Shaping a minibinder against an Actinomycetes virulence factor domain

A tryptophan on a strand was the most distinctive residue of the site on the target, a virulence factor domain-containing protein from an Actinomycetes bacterium. Near it lay a tyrosine, a leucine and several aspartates. No binding was measured, and all structures and outcomes here were computed predictions.

Target sequence: MSSPPMRRPTKASCSPRSSLPSPCCARRRCRMAEVQVTRWHEIPSLVTARDGDDTVKIPMPPRFQEAIDEAAMRAGAVDSDAYLEGWTRGEWQVMEGSAAEAADHVSRELDTTWNNEALNGLVDTYGPPGETNE

Starting binder, 73 residues: QSEEEKRKIARVDKLIRKSIYNFVQNEELTEETVDKALEKLRKKILKYISPEEAERYIKKDKKAFLKLVKKFN

Computed backbone of the complex, before any changes:
């Protein structure tokens, strides 16, 4: 099964047409950042954003780590080589705002998309649950 | 193999995956930080397996961590 792709604003959300380097673009509209999402297969774990001044990293909430571990177990990707193969970092994507604002926005969007029910559903696509303990 | 042994192996595997997870999340991805992560991992898994077994895991895992460093750099 496919995972939902994260949609990114392309060019409609910011209009940096002025060539002036001044604070007249001082509204947040002139500030652009790059954002990259680290994932195990389709499951996000970390949002990294950067601009000329800052790099910001926001880890996804703990349930994402739990989901990644469960997905790995269901897929049989339990040894280090197999587990490692699932780790990727996406392409840097340009978006409006400071690094902090961009990282916060993307991490919140991912957190909302992958609520408990959605995340459990995604995990189910990696394989059946393991043998029940007790 | 006994049920207890299966649980021990599963526990070690989980500790290894968690170590990789934490490395990806928190560490600068360099050969130096790989060694630091592996030393922390070694201490944790020695609680469950022999030193000889731990060394086999650590040797294999070092290769995996270094692949990750190369992949993300």
């Amino acid at each position: 099964m496919s995972s939902p792709p994260m949609r990114r604003p392309t060019k409609a959300s910011c209009s940096p047409r002025s060539s002036l380097p001044s604070p007249c673009c001082a509204r947040r509209r002139c500030r652009m950042a790059e954002v990259q999402v680290t994932r195990w297969h389709e499951i996000p774990s970390l949002v990294t954003a950067r601009d000329g001044d800052d790099t910001v990293k926001i880890p996804m909430p703990p349930r994402f780590q739990e989901a990644i571990d469960e997905a790995a177990m269901r897929a049989g990707a339990v040894d280090s080589d197999a587990y490692l193969e699932g780790w990727t970092r996406g392409e840097w994507q340009v978006m409006e705002g400071s690094a902090a604002e961009a990282a916060d926005h993307v991490s919140r969007e991912l957190d909302t998309t992958w609520n408990n029910e959605a995340l459990n559903g995604l995990v189910d696509t990696y394989g059946p649950p393991g043998e029940t303990n007790e | 193999q006994s049920e207890e042994e299966k649980r021990k192996i599963a526990r070690v595997d989980k500790l290894i995956r968690k170590s990789i997870y934490n490395f990806v999340q928190n560490e600068e991805l360099t050969e130096e930080t790989v060694d630091k992560a592996l030393e922390k991992l070694r201490k944790k898994i020695l609680k469950y397996i022999s030193p000889e077994e731990a060394e086999r895991y650590i040797k294999k895992d070092k290769k995996a961590f270094l692949k990750l460093v190369k992949k993300f750099n």

The binder met the target with two helices. From its first helix, Arg17, Ile20, Tyr21, Val24 and Gln25 covered a surface including target Asp69, Tyr83, Trp87 and Ser45. Its third helix, from Lys60 to Phe72, followed the target from Asp79 to Arg89. Each design was built from, and compared with, the best so far, called the parent sequence.

With arginine 17 to glutamate installed, the binder was predicted to be far inferior. Arg17 had formed a salt bridge with target Asp69, hydrogen bonded to the Val78 backbone and rested against Val78 and Tyr83. Glutamate kept only the Tyr83 contact and put a negative charge beside Asp69, probably turning attraction into repulsion.

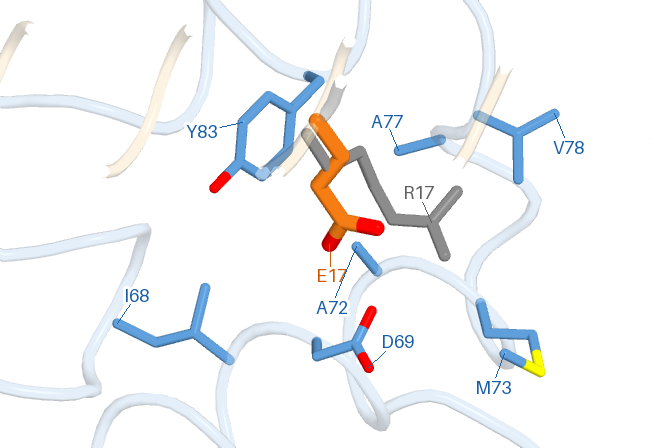
Arginine 17 to glutamate, with the old side chain gray, the new one orange, and target residues including Asp69, Val78 and Tyr83 blue. In every panel, a dashed line is a polar contact in that particular model; the description keeps to bonds found in a majority of the models.

The predicted affinity conferred by aspartate 61 to alanine roughly equalled that of the parent sequence. Asp61 had hydrogen bonded to target Ser80, which alanine only grazed. That bond apparently contributed little, and the mutation was not kept.

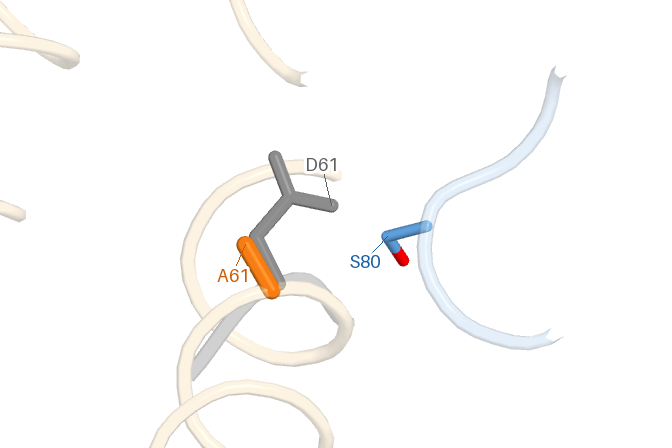
Aspartate 61 to alanine, beside target Ser80.

The next design combined isoleucine 20 to arginine, lysine 67 to tyrosine and leucine 68 to methionine; modelled binding was greatly diminished. Arg20 still lay against target Ser80 and Tyr83, adding a hydrogen bond to Ser80, and Met68 retained the contact with target Leu84. Tyr67, however, gave up the lysine's contacts with target Asp81 and Leu84. Binder Arg17 also lost its Val78 hydrogen bond and Tyr83 packing, perhaps disturbed by a second arginine nearby, although no single mutation could be blamed.

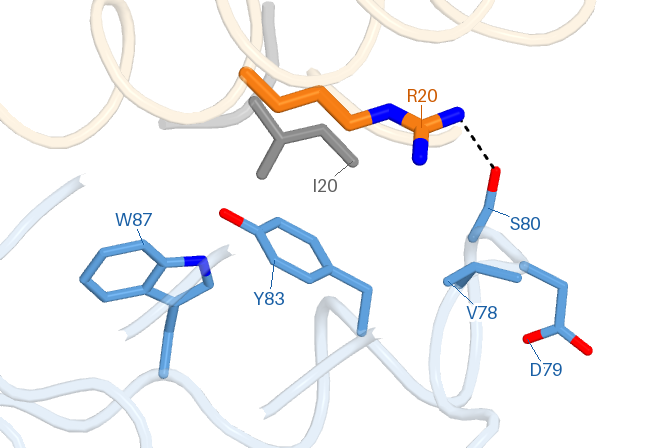
Isoleucine 20 to arginine, near target Ser80, Tyr83 and Trp87.

In the modelled complex, tyrosine 21 to isoleucine, lysine 71 to methionine and phenylalanine 72 to glutamine together were strongly affinity-reducing. Position 21 exchanged target Ser45, Gln65, Ile68 and Trp87 for Tyr83 alone. Met71 could not make the lysine's hydrogen bonds to the target backbone at Glu85 and Trp87. Gln72 bonded to the backbone of target Arg89 but left Trp87. All three positions thus let go of the tryptophan, a plausible shared cause.

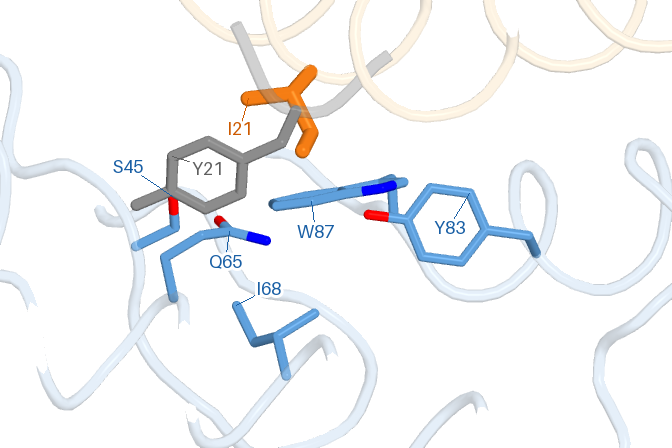
Tyrosine 21 to isoleucine, among target Ser45, Gln65, Tyr83 and Trp87.

The binder was then changed by arginine 17 to glutamine, lysine 18 to leucine and phenylalanine 72 to threonine. What followed for predicted binding was impairment. Gln17 offered target Asp69 a hydrogen bond in place of a salt bridge and lost Val78, while position 18 only brushed target Gln65 either way. Thr72 held none of the phenylalanine's contacts with target Trp87, Thr88 and Arg89. The losses at 17 and 72 could both have contributed.

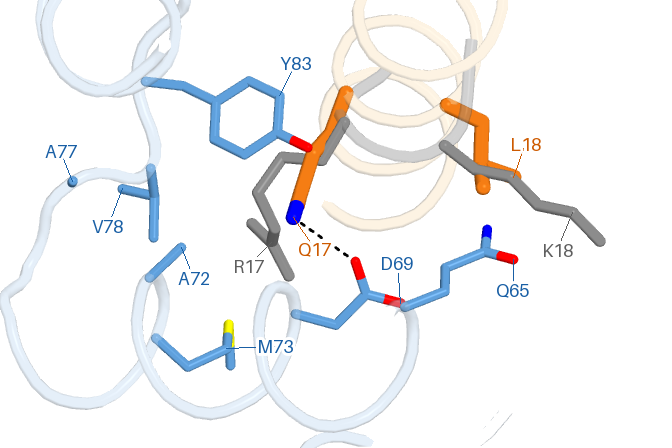
Arginine 17 to glutamine and lysine 18 to leucine, near target Gln65, Asp69 and Val78.

The phenylalanine 65 to methionine variant was expected to bind about as strongly as the parent sequence, which stayed unchanged. Both side chains scarcely reached target Leu84. Contacts from binder Arg17, Ile20 and Val24 slipped without evident cost.

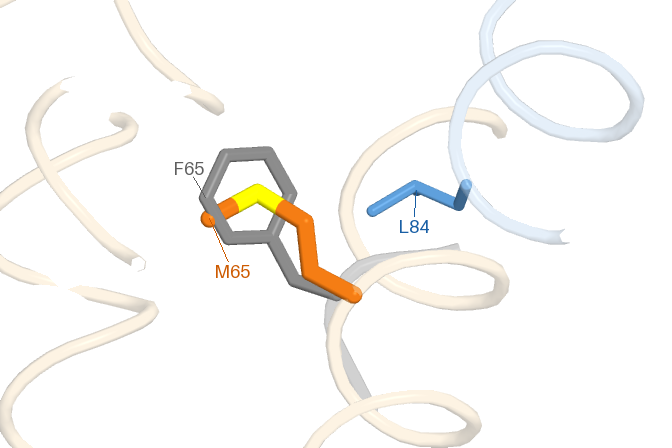
Phenylalanine 65 to methionine, beside target Leu84.

With lysine 60 to arginine, alanine 64 to threonine and phenylalanine 72 to histidine installed, the computed result was an inferior binder. Position 60 lost its salt bridge to target Asp79, and His72 kept target Thr88 and Arg89 but lost Trp87. Thr64 added hydrogen bonds to target Ser80 and Asp81 and contact with Leu84, which seemingly did not compensate.

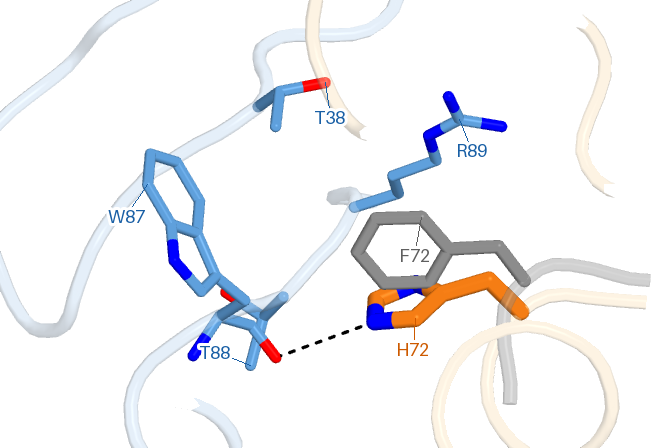
Phenylalanine 72 to histidine, beside target Trp87, Thr88 and Arg89.

The predicted affinity conferred by phenylalanine 72 to leucine exceeded that of the parent sequence. Leucine sat against the same target residues, Trp87, Thr88 and Arg89. In addition, binder Leu68 now reached Trp87, and binder Lys71 hydrogen bonded to the backbone of target Leu84. A smaller side chain that was still hydrophobic may have let the helix settle more snugly. This design became the parent sequence.

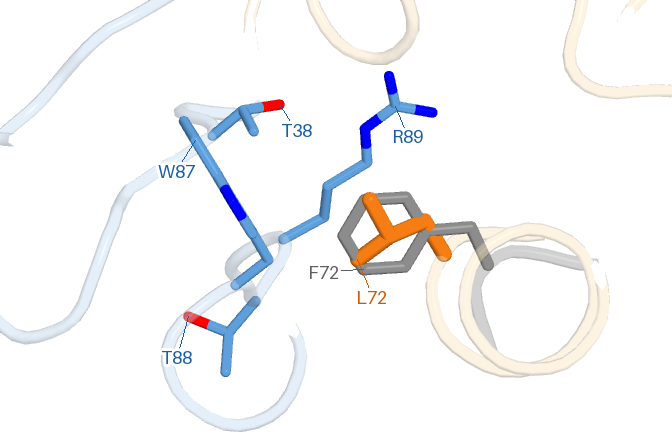
Phenylalanine 72 to leucine, with target Thr38, Trp87, Thr88 and Arg89.

Valine 24 was mutated to threonine; modelled binding was essentially preserved. Threonine has nearly the shape of valine and likewise leaned on target Trp87. The hydrogen bond to target Arg89 came from the binder backbone and survived the exchange. Valine was retained.

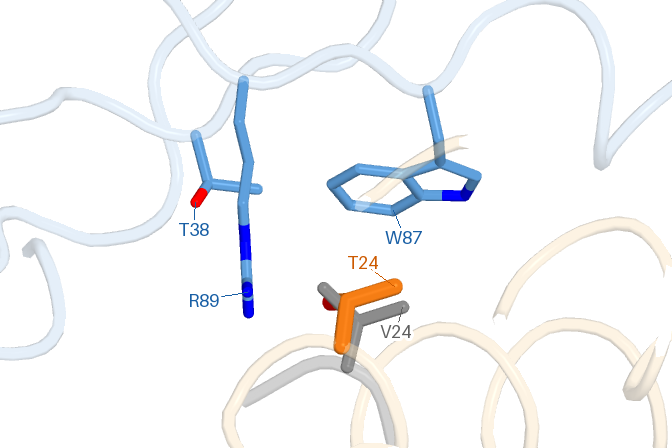
Valine 24 to threonine, near target Trp87 and Arg89.

For the binder in complex with the target, arginine 7 to asparagine was computed to be affinity-neutral and was not adopted. Neither side chain, early in the first helix, made a lasting contact with the target.

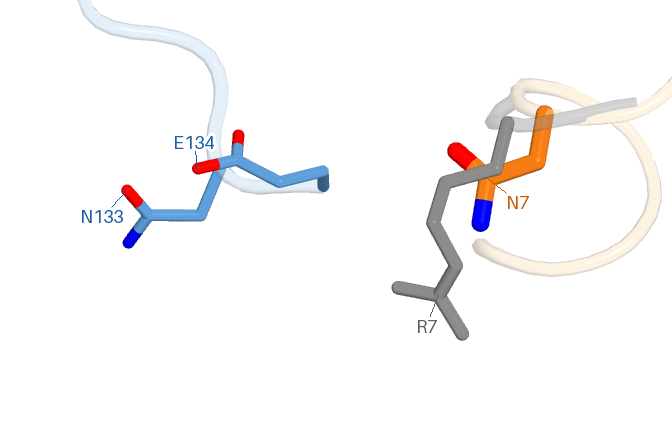
Arginine 7 to asparagine, with target Asn133 and Glu134.

The binder was next changed by tyrosine 21 to aspartate, with no net effect on predicted binding. The ring had lain against target Ser45, Gln65 and Trp87. Aspartate instead hydrogen bonded to target Gln65 and Tyr83, while binder Lys71 gained a salt bridge to target Glu85. These polar contacts may have offset the lost packing. Tyrosine stayed in the parent sequence.

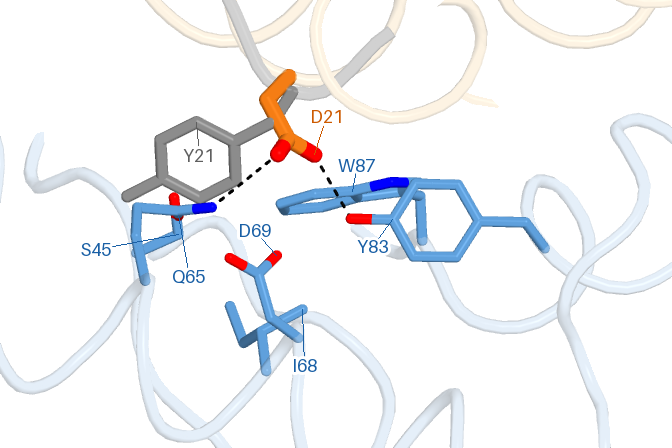
Tyrosine 21 to aspartate, among target Ser45, Gln65, Tyr83 and Trp87.

The variant with aspartate 13 to glycine, arginine 17 to isoleucine and aspartate 61 to leucine was expected to bind less strongly. Ile17 nestled among target Asp69, Ala72, Met73, Val78 and Tyr83, but could form no salt bridge. Gly13 largely withdrew from Val78, Leu61 left target Ser80, and binder Lys60 lost its pairing with target Asp79. Broader packing apparently could not repay these losses, and glycine may also have loosened the helix.

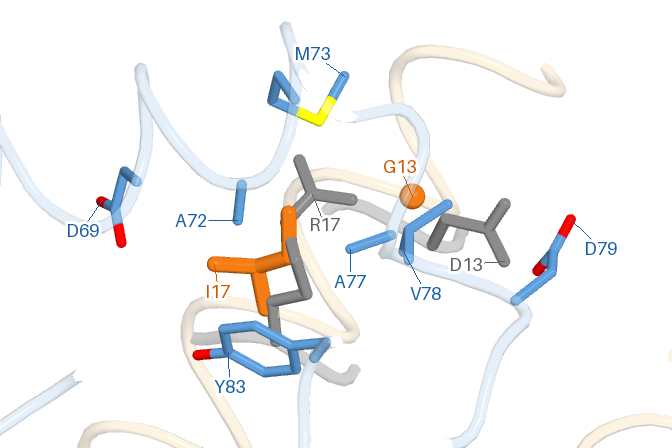
Arginine 17 to isoleucine and aspartate 13 to glycine, near target Asp69, Met73 and Val78.

With lysine 67 to methionine installed, the prediction was an equivalent binder. In this parent sequence Lys67 simply lay against target Leu84, without the Asp81 salt bridge seen at the start. Methionine supplied the same nonpolar contact and was not carried forward.

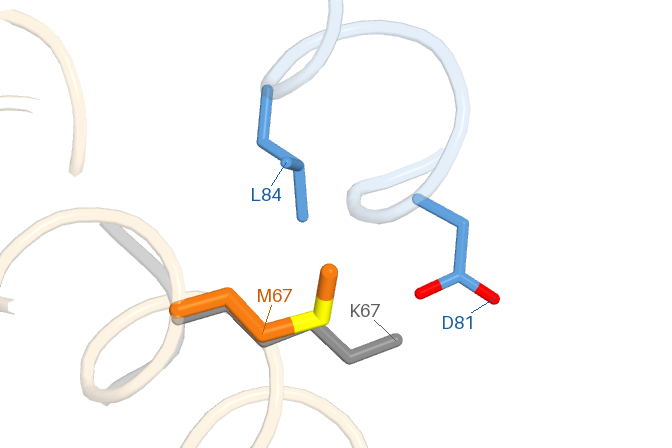
Lysine 67 to methionine, beside target Asp81 and Leu84.

The computed affinity conferred by alanine 10 to glutamine about matched that of the parent sequence, so alanine remained. It had no stable partner on the target, and the longer glutamine only skimmed target Asn133, outside the main site.

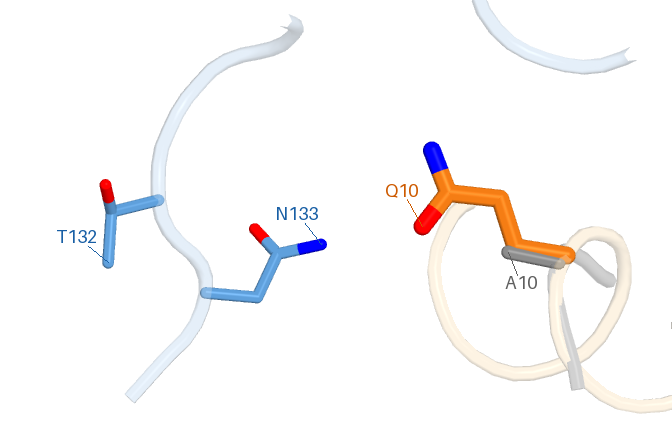
Alanine 10 to glutamine, near target Thr132 and Asn133.

Another design joined isoleucine 16 to threonine, isoleucine 20 to methionine and lysine 67 to arginine; predicted binding was enhanced. Position 16 stayed at the fringe of target Ser80. Met20 kept Ser80 and Tyr83 and extended to target Leu84 and Trp87, as a longer, flexible side chain can. Arg67 traded Leu84 packing for a salt bridge with target Asp81, and binder Lys71 paired with target Glu85. Fuller packing and charge pairing may both have helped, but their shares were not separated. All three mutations entered the parent sequence.

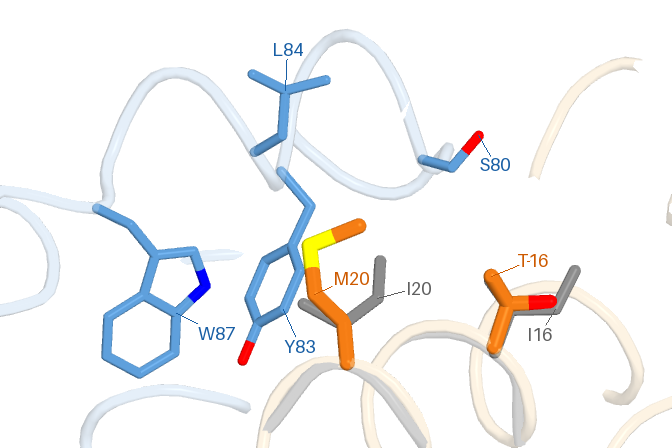
Isoleucine 20 to methionine and isoleucine 16 to threonine, with target Ser80, Tyr83, Leu84 and Trp87.

In the modelled complex, lysine 71 to valine was roughly affinity-neutral. Valine lost the hydrogen bonds to the target backbone at Glu85 and Trp87 and the Glu85 salt bridge, and binder Arg67 parted from target Asp81. The contacts did not explain why this cost so little. Lysine was kept.

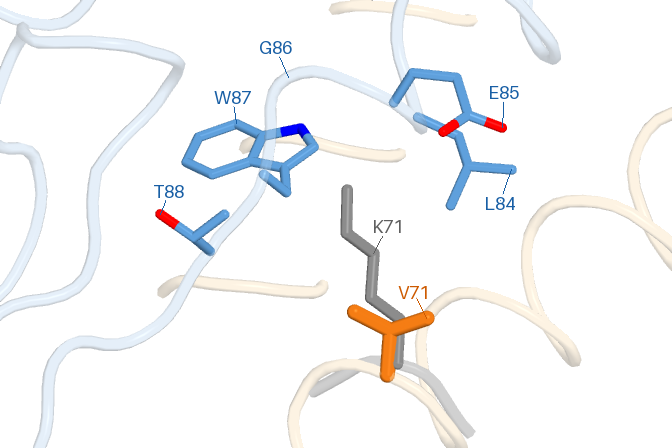
Lysine 71 to valine, near target Leu84, Glu85 and Trp87.

The binder was changed by leucine 72 to glutamine, and severe impairment of predicted binding followed. Of target Trp87, Thr88 and Arg89, glutamine touched only the last. Farther away, binder Arg17 lost target Val78 and binder Lys60 lost target Asp79. This single mutation suggested that a hydrophobic residue at 72 steadied the wider interface, consistent with the earlier glutamine, threonine and histidine variants, which all lost Trp87.

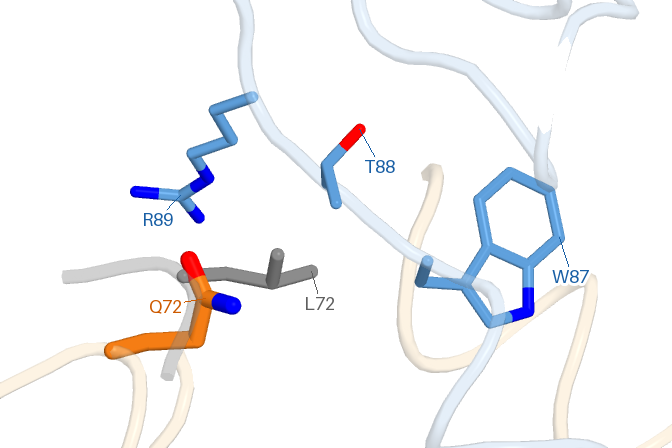
Leucine 72 to glutamine, beside target Trp87, Thr88 and Arg89.

The alanine 64 to serine variant was expected to bind about as strongly as the parent sequence. Serine stayed against target Ser80 and added hydrogen bonds to it and Asp81, while binder Lys60 lost its salt bridge to target Asp79. Gain and loss may have cancelled, and alanine was retained.

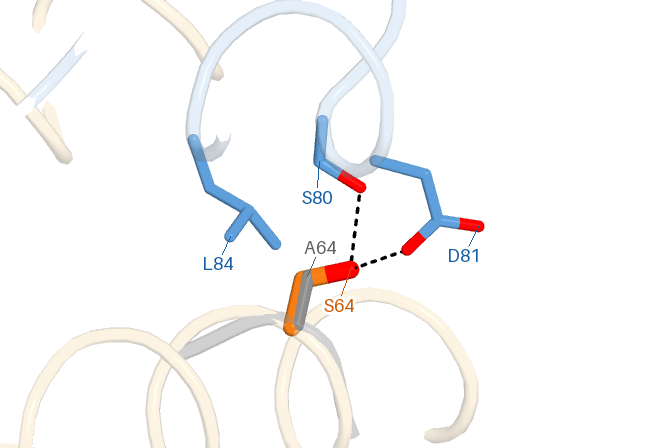
Alanine 64 to serine, near target Ser80, Asp81 and Leu84.

The best design overall carried isoleucine 16 to threonine, isoleucine 20 to methionine, lysine 67 to arginine and phenylalanine 72 to leucine. It was predicted to bind better than the starting binder, with a confidently modelled interface.

Final sequence: QSEEEKRKIARVDKLTRKSMYNFVQNEELTEETVDKALEKLRKKILKYISPEEAERYIKKDKKAFLRLVKKLN

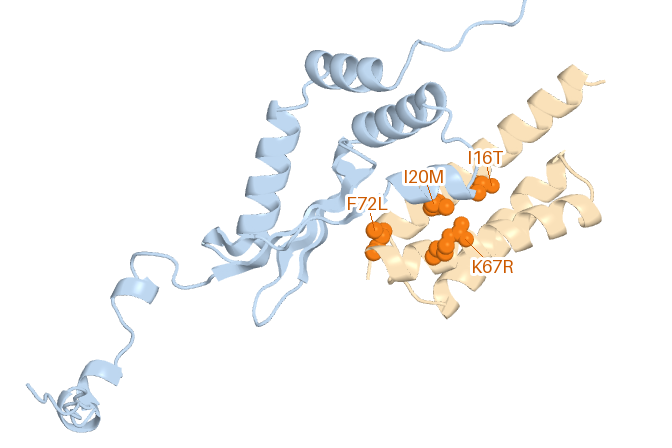
The final complex, with the target pale blue, the binder pale orange and side chains that differ from the start as orange spheres.

The predictions favored two anchors on the binder. One was arginine at 17, pairing with target Asp69 while lying against Val78 and Tyr83. The other was a hydrophobic residue at 72, leucine more than phenylalanine, against target Trp87, Thr88 and Arg89. They also favored methionine at 20, spanning target Tyr83, Leu84 and Trp87, and arginine at 67, facing target Asp81, though only as a set tested with Thr16.

Binder positions 7, 10, 21, 24, 61, 64, 65 and 71 each tolerated the single mutation tried, and extra hydrogen bonds alone brought no predicted gain. The clearest things to avoid were a negative charge at 17 and a polar residue at 72. Neutral replacements at 17, arginine at 20 and tyrosine at 67 were also suspect, but appeared only alongside other mutations. Overall, the models preferred nonpolar packing around the target's tryptophan, flanked by positive side chains facing its aspartates.